The target is a putative Se/S carrier protein-like domain-containing protein from Bacillota, possibly a single domain of it: MAIKRELKAVITFSTTTFSLEAERLCKNAMLPGRLIPTPAIISAGCGMAWCTSPENTEDIIKMLQKENIPFQGITELMI

The starting binder is a nanobody (VHH): QVQLQESGGGLVQPGGSLRLSCAASGDISSITIMGWYRQSPGKQRELVATIFRRGGTDHVYSVKGRFTISRENAKNAWYLQMNSLKPEDTGVYYCHAVLRGLPGSWGQGTQVTVSS

Predicted starting complex, target first:
Amino acid sequence: MAIKRELKAVITFSTTTFSLEAERLCKNAMLPGRLIPTPAIISAGCGMAWCTSPENTEDIIKMLQKENIPFQGITELMI
Amino acid sequence: QVQLQESGGGLVQPGGSLRLSCAASGDISSITIMGWYRQSPGKQRELVATIFRRGGTDHVYSVKGRFTISRENAKNAWYLQMNSLKPEDTGVYYCHAVLRGLPGSWGQGTQVTVSS
Repeated sequence: MAIKRELKAVITFSTTTFSLEAERLCKNAMLPGRLIPTPAIISAGCGMAWCTSPENTEDIIKMLQKENIPFQGITELMI
Repeated sequence: QVQLQESGGGLVQPGGSLRLSCAASGDISSITIMGWYRQSPGKQRELVATIFRRGGTDHVYSVKGRFTISRENAKNAWYLQMNSLKPEDTGVYYCHAVLRGLPGSWGQGTQVTVSS
């Protein structure tokens, strides 16, 4: 079985608390995605990151800013 | 690869304005999102503003109405217009490119100092 990788947007946070709040807000807003262990190629942030399709990134970032949830950065990776 | 070079920083009085520029070279087509970040003394680097692939923008609450991110496609350049500057805006400002399928690229930073 071949593992198929897709381009994903990975949003990283400085604390686990912020990553969990981001998950809660995304689920409440019906924005797709999931928490994943932060990929090793991203050298900073806490151990959990929000992984989503790149087309959802703008809506998620705007929601996080509206709710005052700071995030550390955004990386697009093949996952 | 993408190289980013910031410019436009400097010393300015409170209430003044600066325009930061971020010039990109290399594989420009790989850039999907551009952002401005800043690192104030004693703080971690924080996002200031973002411009997305389709041109939508977002600004953090503390700078909304005062700062504006924009881009000029013909010059492969992005800008941060900073108005009504406050001492709290002092810090090193970095541009950051989100690259399709690769770790992002950071500029080296430009110092902004708001002081009388």

The site centers on a target strand running from Q72 to L77, with the helical residues T57, E58, I61 and K62 alongside and L7, I41 and F71 nearby. Nanobody residues are numbered sequentially along the chain. All structures here are computed models, and the outcomes are predictions drawn from them rather than measurements. Each mutant is built on the best design so far, called the parent sequence.

## Mutant 1: G101L

Variant G101L has far lower predicted affinity than the parent sequence. In CDR3, G101 makes a backbone-to-backbone hydrogen bond with target E76, whereas the mutant has no reliable docking position. Glycine allows tight turns and close approaches that leucine may strain.

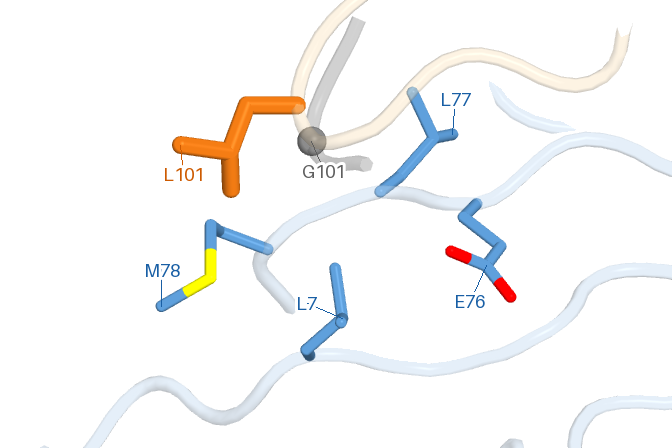
G101L near target L7, E76, L77 and M78, with the old side chain gray, the new one orange and target residues blue. The close-ups each come from a single predicted structure, whose polar contacts are dashed; a bond that most other predictions lack is treated as absent in the text.

## Mutant 2: T32V and R53G

The predicted effect of T32V with R53G is weaker binding. T32 in CDR1 hydrogen-bonds to and packs against target E76, while R53 in CDR2 forms a salt bridge with it. The mutations remove both polar groups, and the complex becomes uncertain. Either could be responsible.

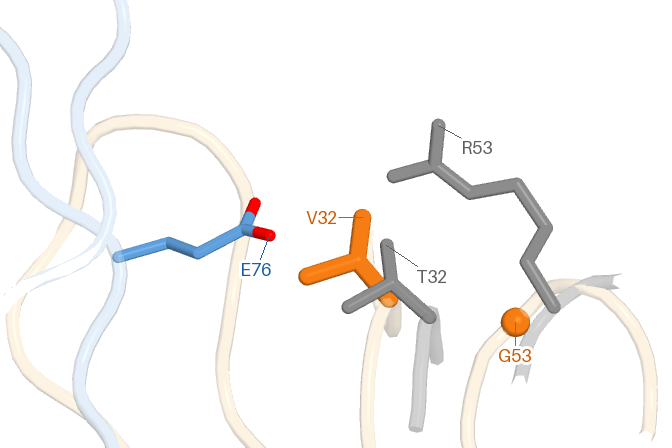
T32V and R53G beside target E76.

## Mutant 3: I33Q

Introduced into the parent sequence, I33Q produces a predicted loss in binding. I33 in CDR1 only grazes target T57, I74 and E76, yet the mutant cannot be placed with confidence. Isoleucine may help shape the loop in a way that polar glutamine cannot.

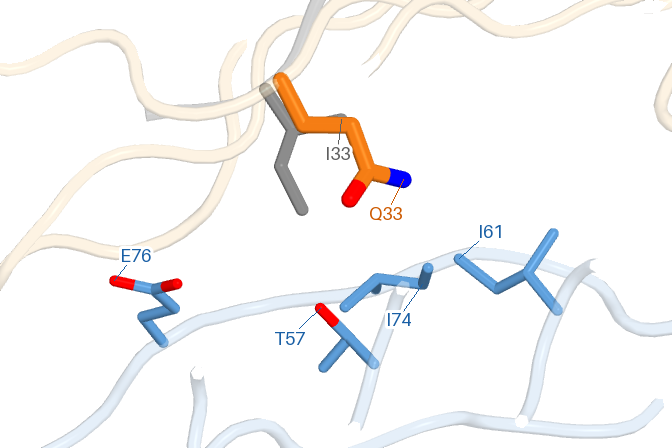
I33Q near target T57, I61, I74 and E76.

## Mutant 4: L102R

The predicted outcome of L102R is improved engagement of the target. This CDR3 position makes the same backbone hydrogen bond with target E76 before and after, so its contacts do not explain the gain. A positive charge may suit the acidic neighborhood, though no salt bridge from R102 appears. L102R joins the parent sequence.

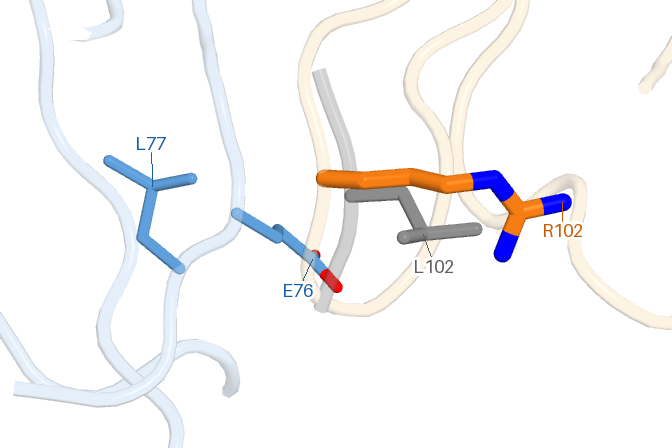
L102R beside target E76 and L77.

## Mutant 5: R100D

Variant R100D falls far below the parent sequence in predicted affinity. R100 in CDR3 rests against target L7, and with aspartate no dependable complex forms. The shorter side chain may lose that packing while bringing negative charge toward target E76.

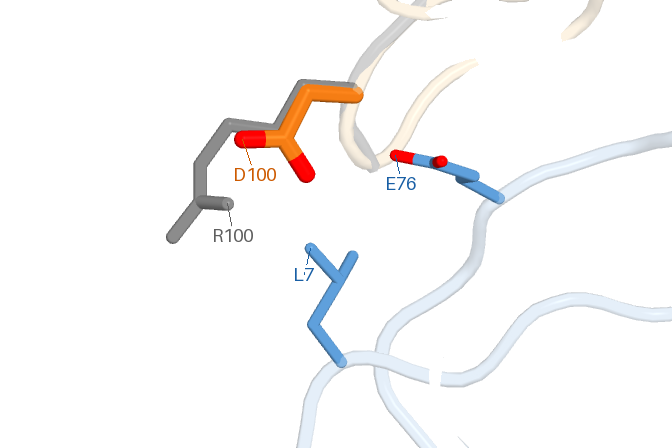
R100D near target L7 and E76, laid onto the parent's pose.

## Mutant 6: I33L

I33L is expected to make binding much weaker. In the current parent, I33 packs against target I74, but the leucine mutant has no well-defined position. Leucine is just as hydrophobic, which suggests that isoleucine's branching close to the backbone matters.

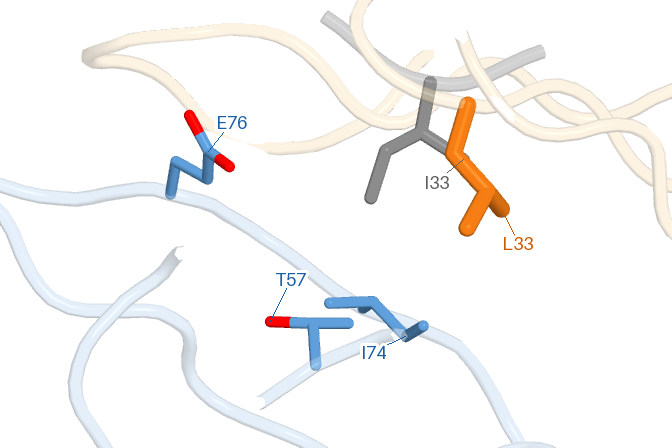
I33L near target T57, I74 and E76.

## Mutant 7: L99K

Placed in the parent sequence, L99K produces a large predicted loss in binding. L99 in CDR3 merely brushes target E76, so its contacts say little about why docking becomes unreliable. It may support the loop from within, a role poorly suited to charged lysine.

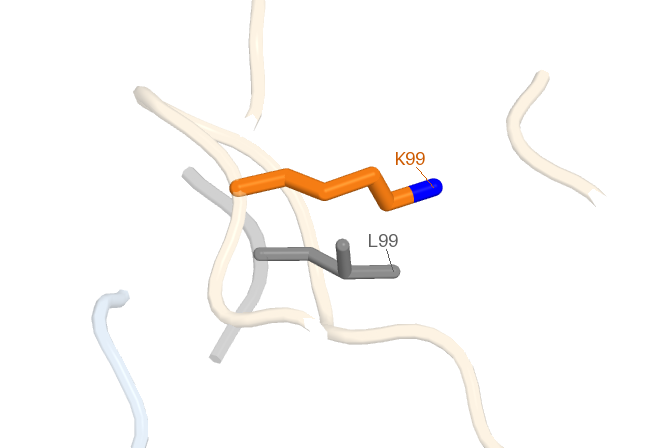
L99K, with no target residue close enough to show.

## Mutant 8: R100N

For target engagement, the computed outcome of R100N is a large loss. The arginine's contact with target L7 again gives way to an uncertain complex. Asparagine is neutral, so added negative charge cannot be the whole explanation for R100D. Arginine's length, its positive charge or both probably count.

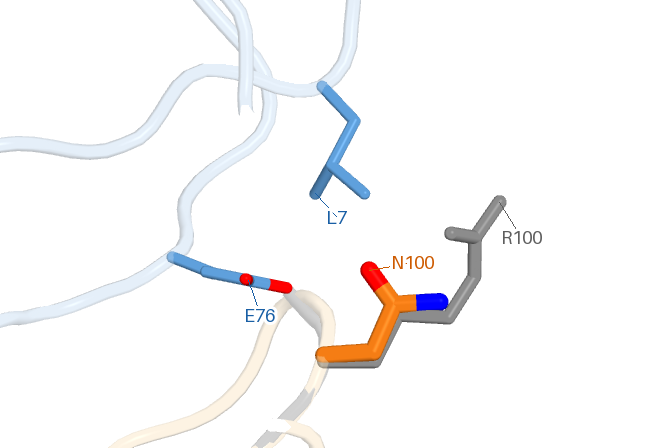
R100N near target L7 and E76, laid onto the parent's pose.

## Mutant 9: R100N and R102E

The variant combining R100N and R102E has much lower predicted affinity than its parent. Neither the packing on target L7 nor the backbone bond from position 102 to target E76 can be confirmed. R100N is already very costly alone, so the effect of reversing the charge at 102 remains unknown.

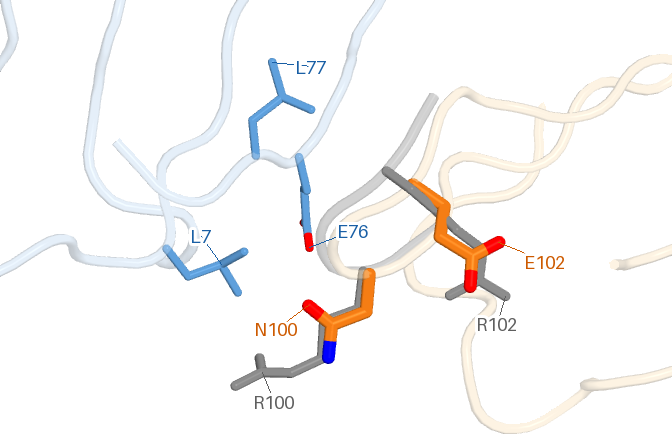
R100N and R102E near target L7, E76 and L77, laid onto the parent's pose.

## Mutant 10: F52L

The expected effect of F52L is much weaker binding. F52 in CDR2 lies against target T57, E58 and I61, and the mutant finds no convincing placement. Leucine probably covers this helical surface less well than a broad aromatic ring.

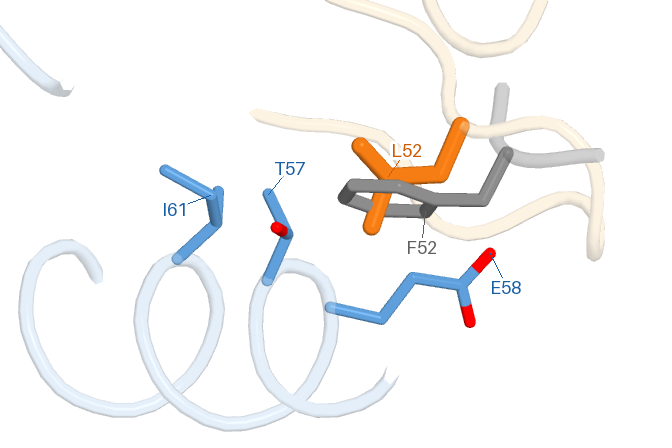
F52L facing target T57, E58 and I61.

## Mutant 11: I33W and D58G

Introduced together, I33W and D58G produce a steep drop in predicted binding. In the parent, I33 touches target I74, and D58 in CDR2 touches target K62 and Q65. The mutant's docking is uncertain. Tryptophan may crowd the interface and glycine may loosen CDR2, but their effects cannot be separated.

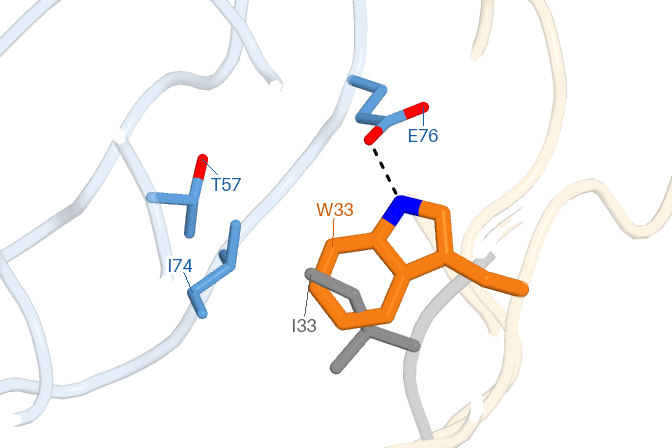
I33W near target T57, I74 and E76.

## Mutant 12: T32S and P103V

The predicted outcome of T32S with P103V is an improvement. Serine keeps the hydrogen bond to target E76 without threonine's packing there, and valine in CDR3 takes over proline's contact with target I41. Elsewhere, D58 loses touch with target Q65.

Replacing proline could relax the loop while preserving a hydrophobic contact, but neither mutation can be credited alone. Both enter the parent sequence.

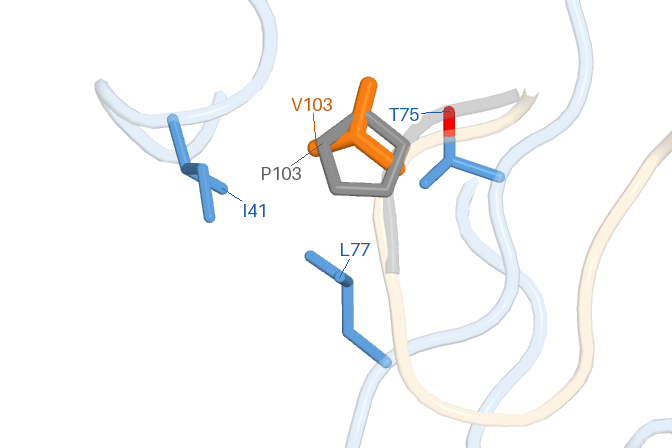
P103V near target I41, T75 and L77.

## Mutant 13: D58P and V98Y

The variant with D58P and V98Y has far lower modeled affinity than the parent sequence. Proline gives up D58's contact with target K62. V98 in CDR3 sits on target I74, T75 and E76, whereas tyrosine trades T75 for T57 and adds a hydrogen bond to E76.

The nanobody shifts, bringing I33, F52 and Y61 against target I61, K62 and P70, respectively. However, S32 and G101 lose their hydrogen bonds to target E76, and F52 leaves target T57. The new contacts apparently cannot compensate, whichever mutation drives the shift.

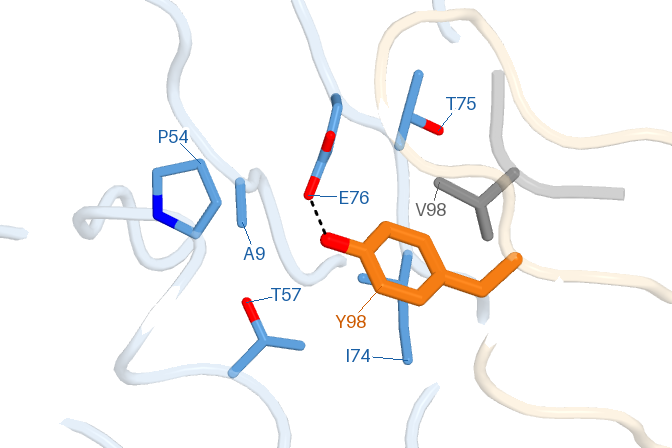
V98Y among target T57, I74, T75 and E76.

## Mutant 14: S32T and G101L

S32T with G101L is expected to weaken binding greatly. Both parent residues hydrogen-bond to target E76, and the mutant has no trustworthy docked structure. Threonine made that bond in earlier parents, so G101L, already costly alone, is the likelier cause.

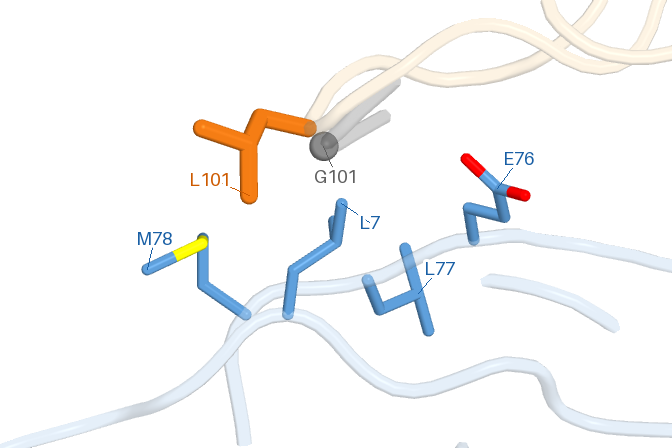
G101L near target L7, E76, L77 and M78, laid onto the parent's pose.

## Mutant 15: I31F

In the parent sequence, I31F produces a large predicted loss in binding. I31 in CDR1 has no lasting contact with the target, so contacts do not explain why the complex becomes uncertain. The larger ring may disturb the neighboring S32 and I33.

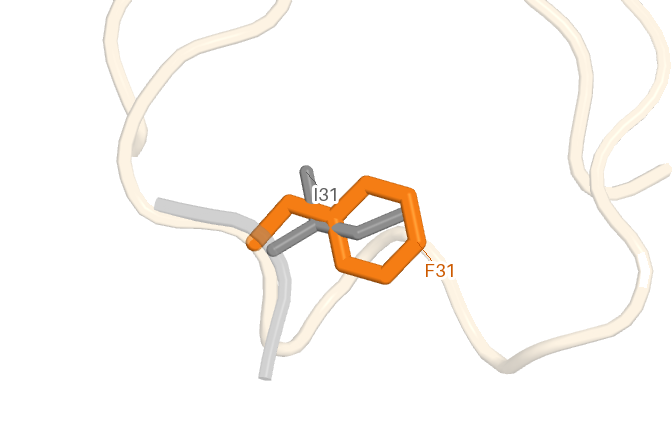
I31F, with no target residue within drawing range.

## Mutant 16: G55S

The computed outcome of G55S is better engagement of the target. Neither glycine nor serine at this CDR2 position touches it consistently. Elsewhere, framework residues L47 and Y61 gain contacts with target Q65 and K62, respectively, while D58 leaves K62. Serine may restrain the loop and subtly adjust how the nanobody sits. G55S is carried forward.

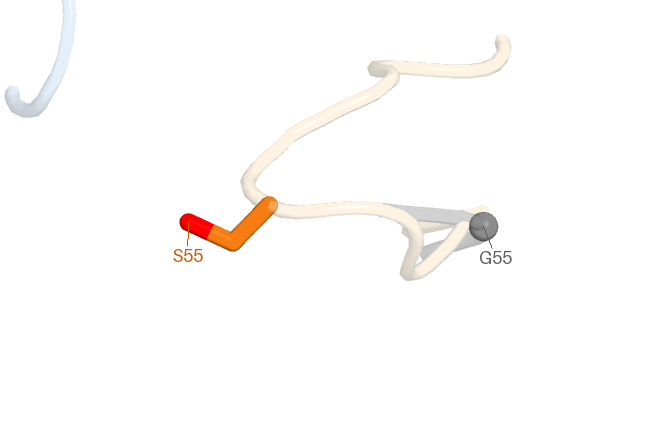
G55S, with the old binder laid onto the new pose and no target residue near enough to draw.

## Mutant 17: G101L

Variant G101L has far lower predicted affinity than this updated parent too. The backbone bond from G101 to target E76 is again replaced by uncertain docking, suggesting that the accumulated mutations have not made leucine easier to accommodate.

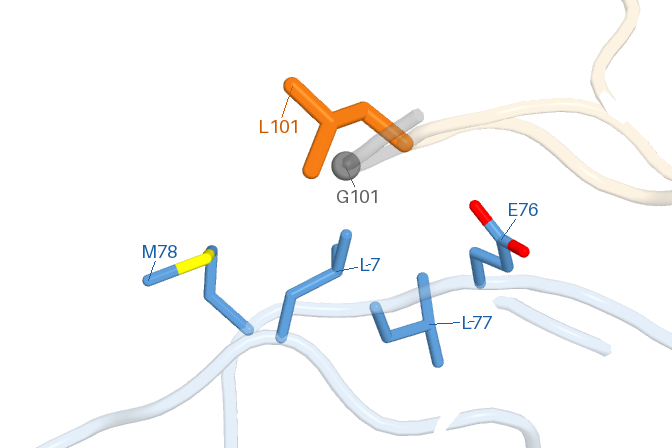
G101L beside target L7, E76, L77 and M78.

## Mutant 18: S32N and V103I

The modeled effect of S32N with V103I is weaker binding. Asparagine keeps the hydrogen bond to target E76 and also packs against it, while isoleucine reaches target I42 as well as I41. The added contacts do not explain the loss, though either larger side chain might fit less comfortably.

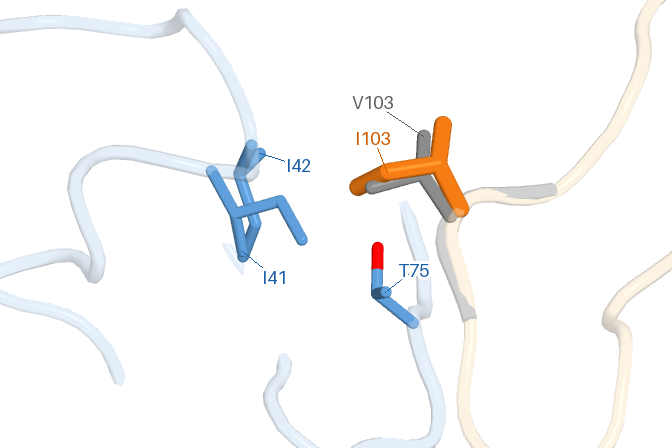
V103I near target I41, I42 and T75.

## Mutant 19: G101L and V103E

Introduced into the parent sequence, G101L and V103E produce a large predicted loss in binding. Here L101 keeps the backbone bond to target E76 and packs against target L77. Glutamate leaves target I41 for I42 and S43, hydrogen-bonding to S43 and to the backbone of S43 and A44.

The nanobody shifts: I33 replaces F52 against target T57, and R102 loses its backbone bond to target E76. Leucine can therefore fit at 101, but perhaps only in a less favorable arrangement. The contribution of V103E is unresolved.

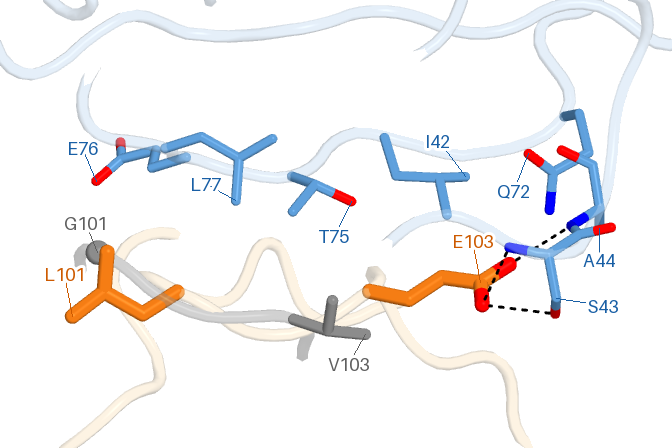
V103E and G101L near target I42, S43, A44, E76 and L77.

## The final design

The best design is mutant 16, carrying T32S, G55S, L102R and P103V. Its predicted binding is far better than that of the starting nanobody, and its interface is modeled with confidence.

Its sequence is: QVQLQESGGGLVQPGGSLRLSCAASGDISSISIMGWYRQSPGKQRELVATIFRRSGTDHVYSVKGRFTISRENAKNAWYLQMNSLKPEDTGVYYCHAVLRGRVGSWGQGTQVTVSS

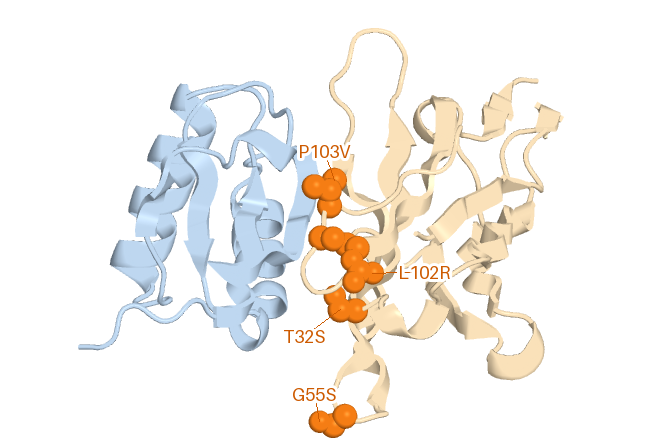
The final complex, with the target pale blue, the binder pale orange and side chains that differ from the start as orange spheres.

## What this target wants

The predictions favor a binder anchored on target E76, through backbone hydrogen bonds from G101 and R102 and a hydrogen bond from a small polar residue at 32. Compact, branched hydrophobic side chains surround this anchor: V98 on target I74 to E76, I33 on target I74, and V103 on target I41.

The aromatic F52 covers target T57 and E58, with R54 and H59 touching the same helix. Framework residues Y37, L47, Y61 and V63 extend the interface over target K62, Q65 and F71, and Q44 hydrogen-bonds to target S14, although none was mutated.

The models also prefer serine to glycine at 55 and arginine to leucine at 102, and they favor keeping I31, L99 and R100 despite little or no direct contact in the final complex. They argue against leucine at 101 or 52, replacements for I33, short polar residues at 100, and changes that win new contacts at the expense of the established hydrogen bonds to target E76.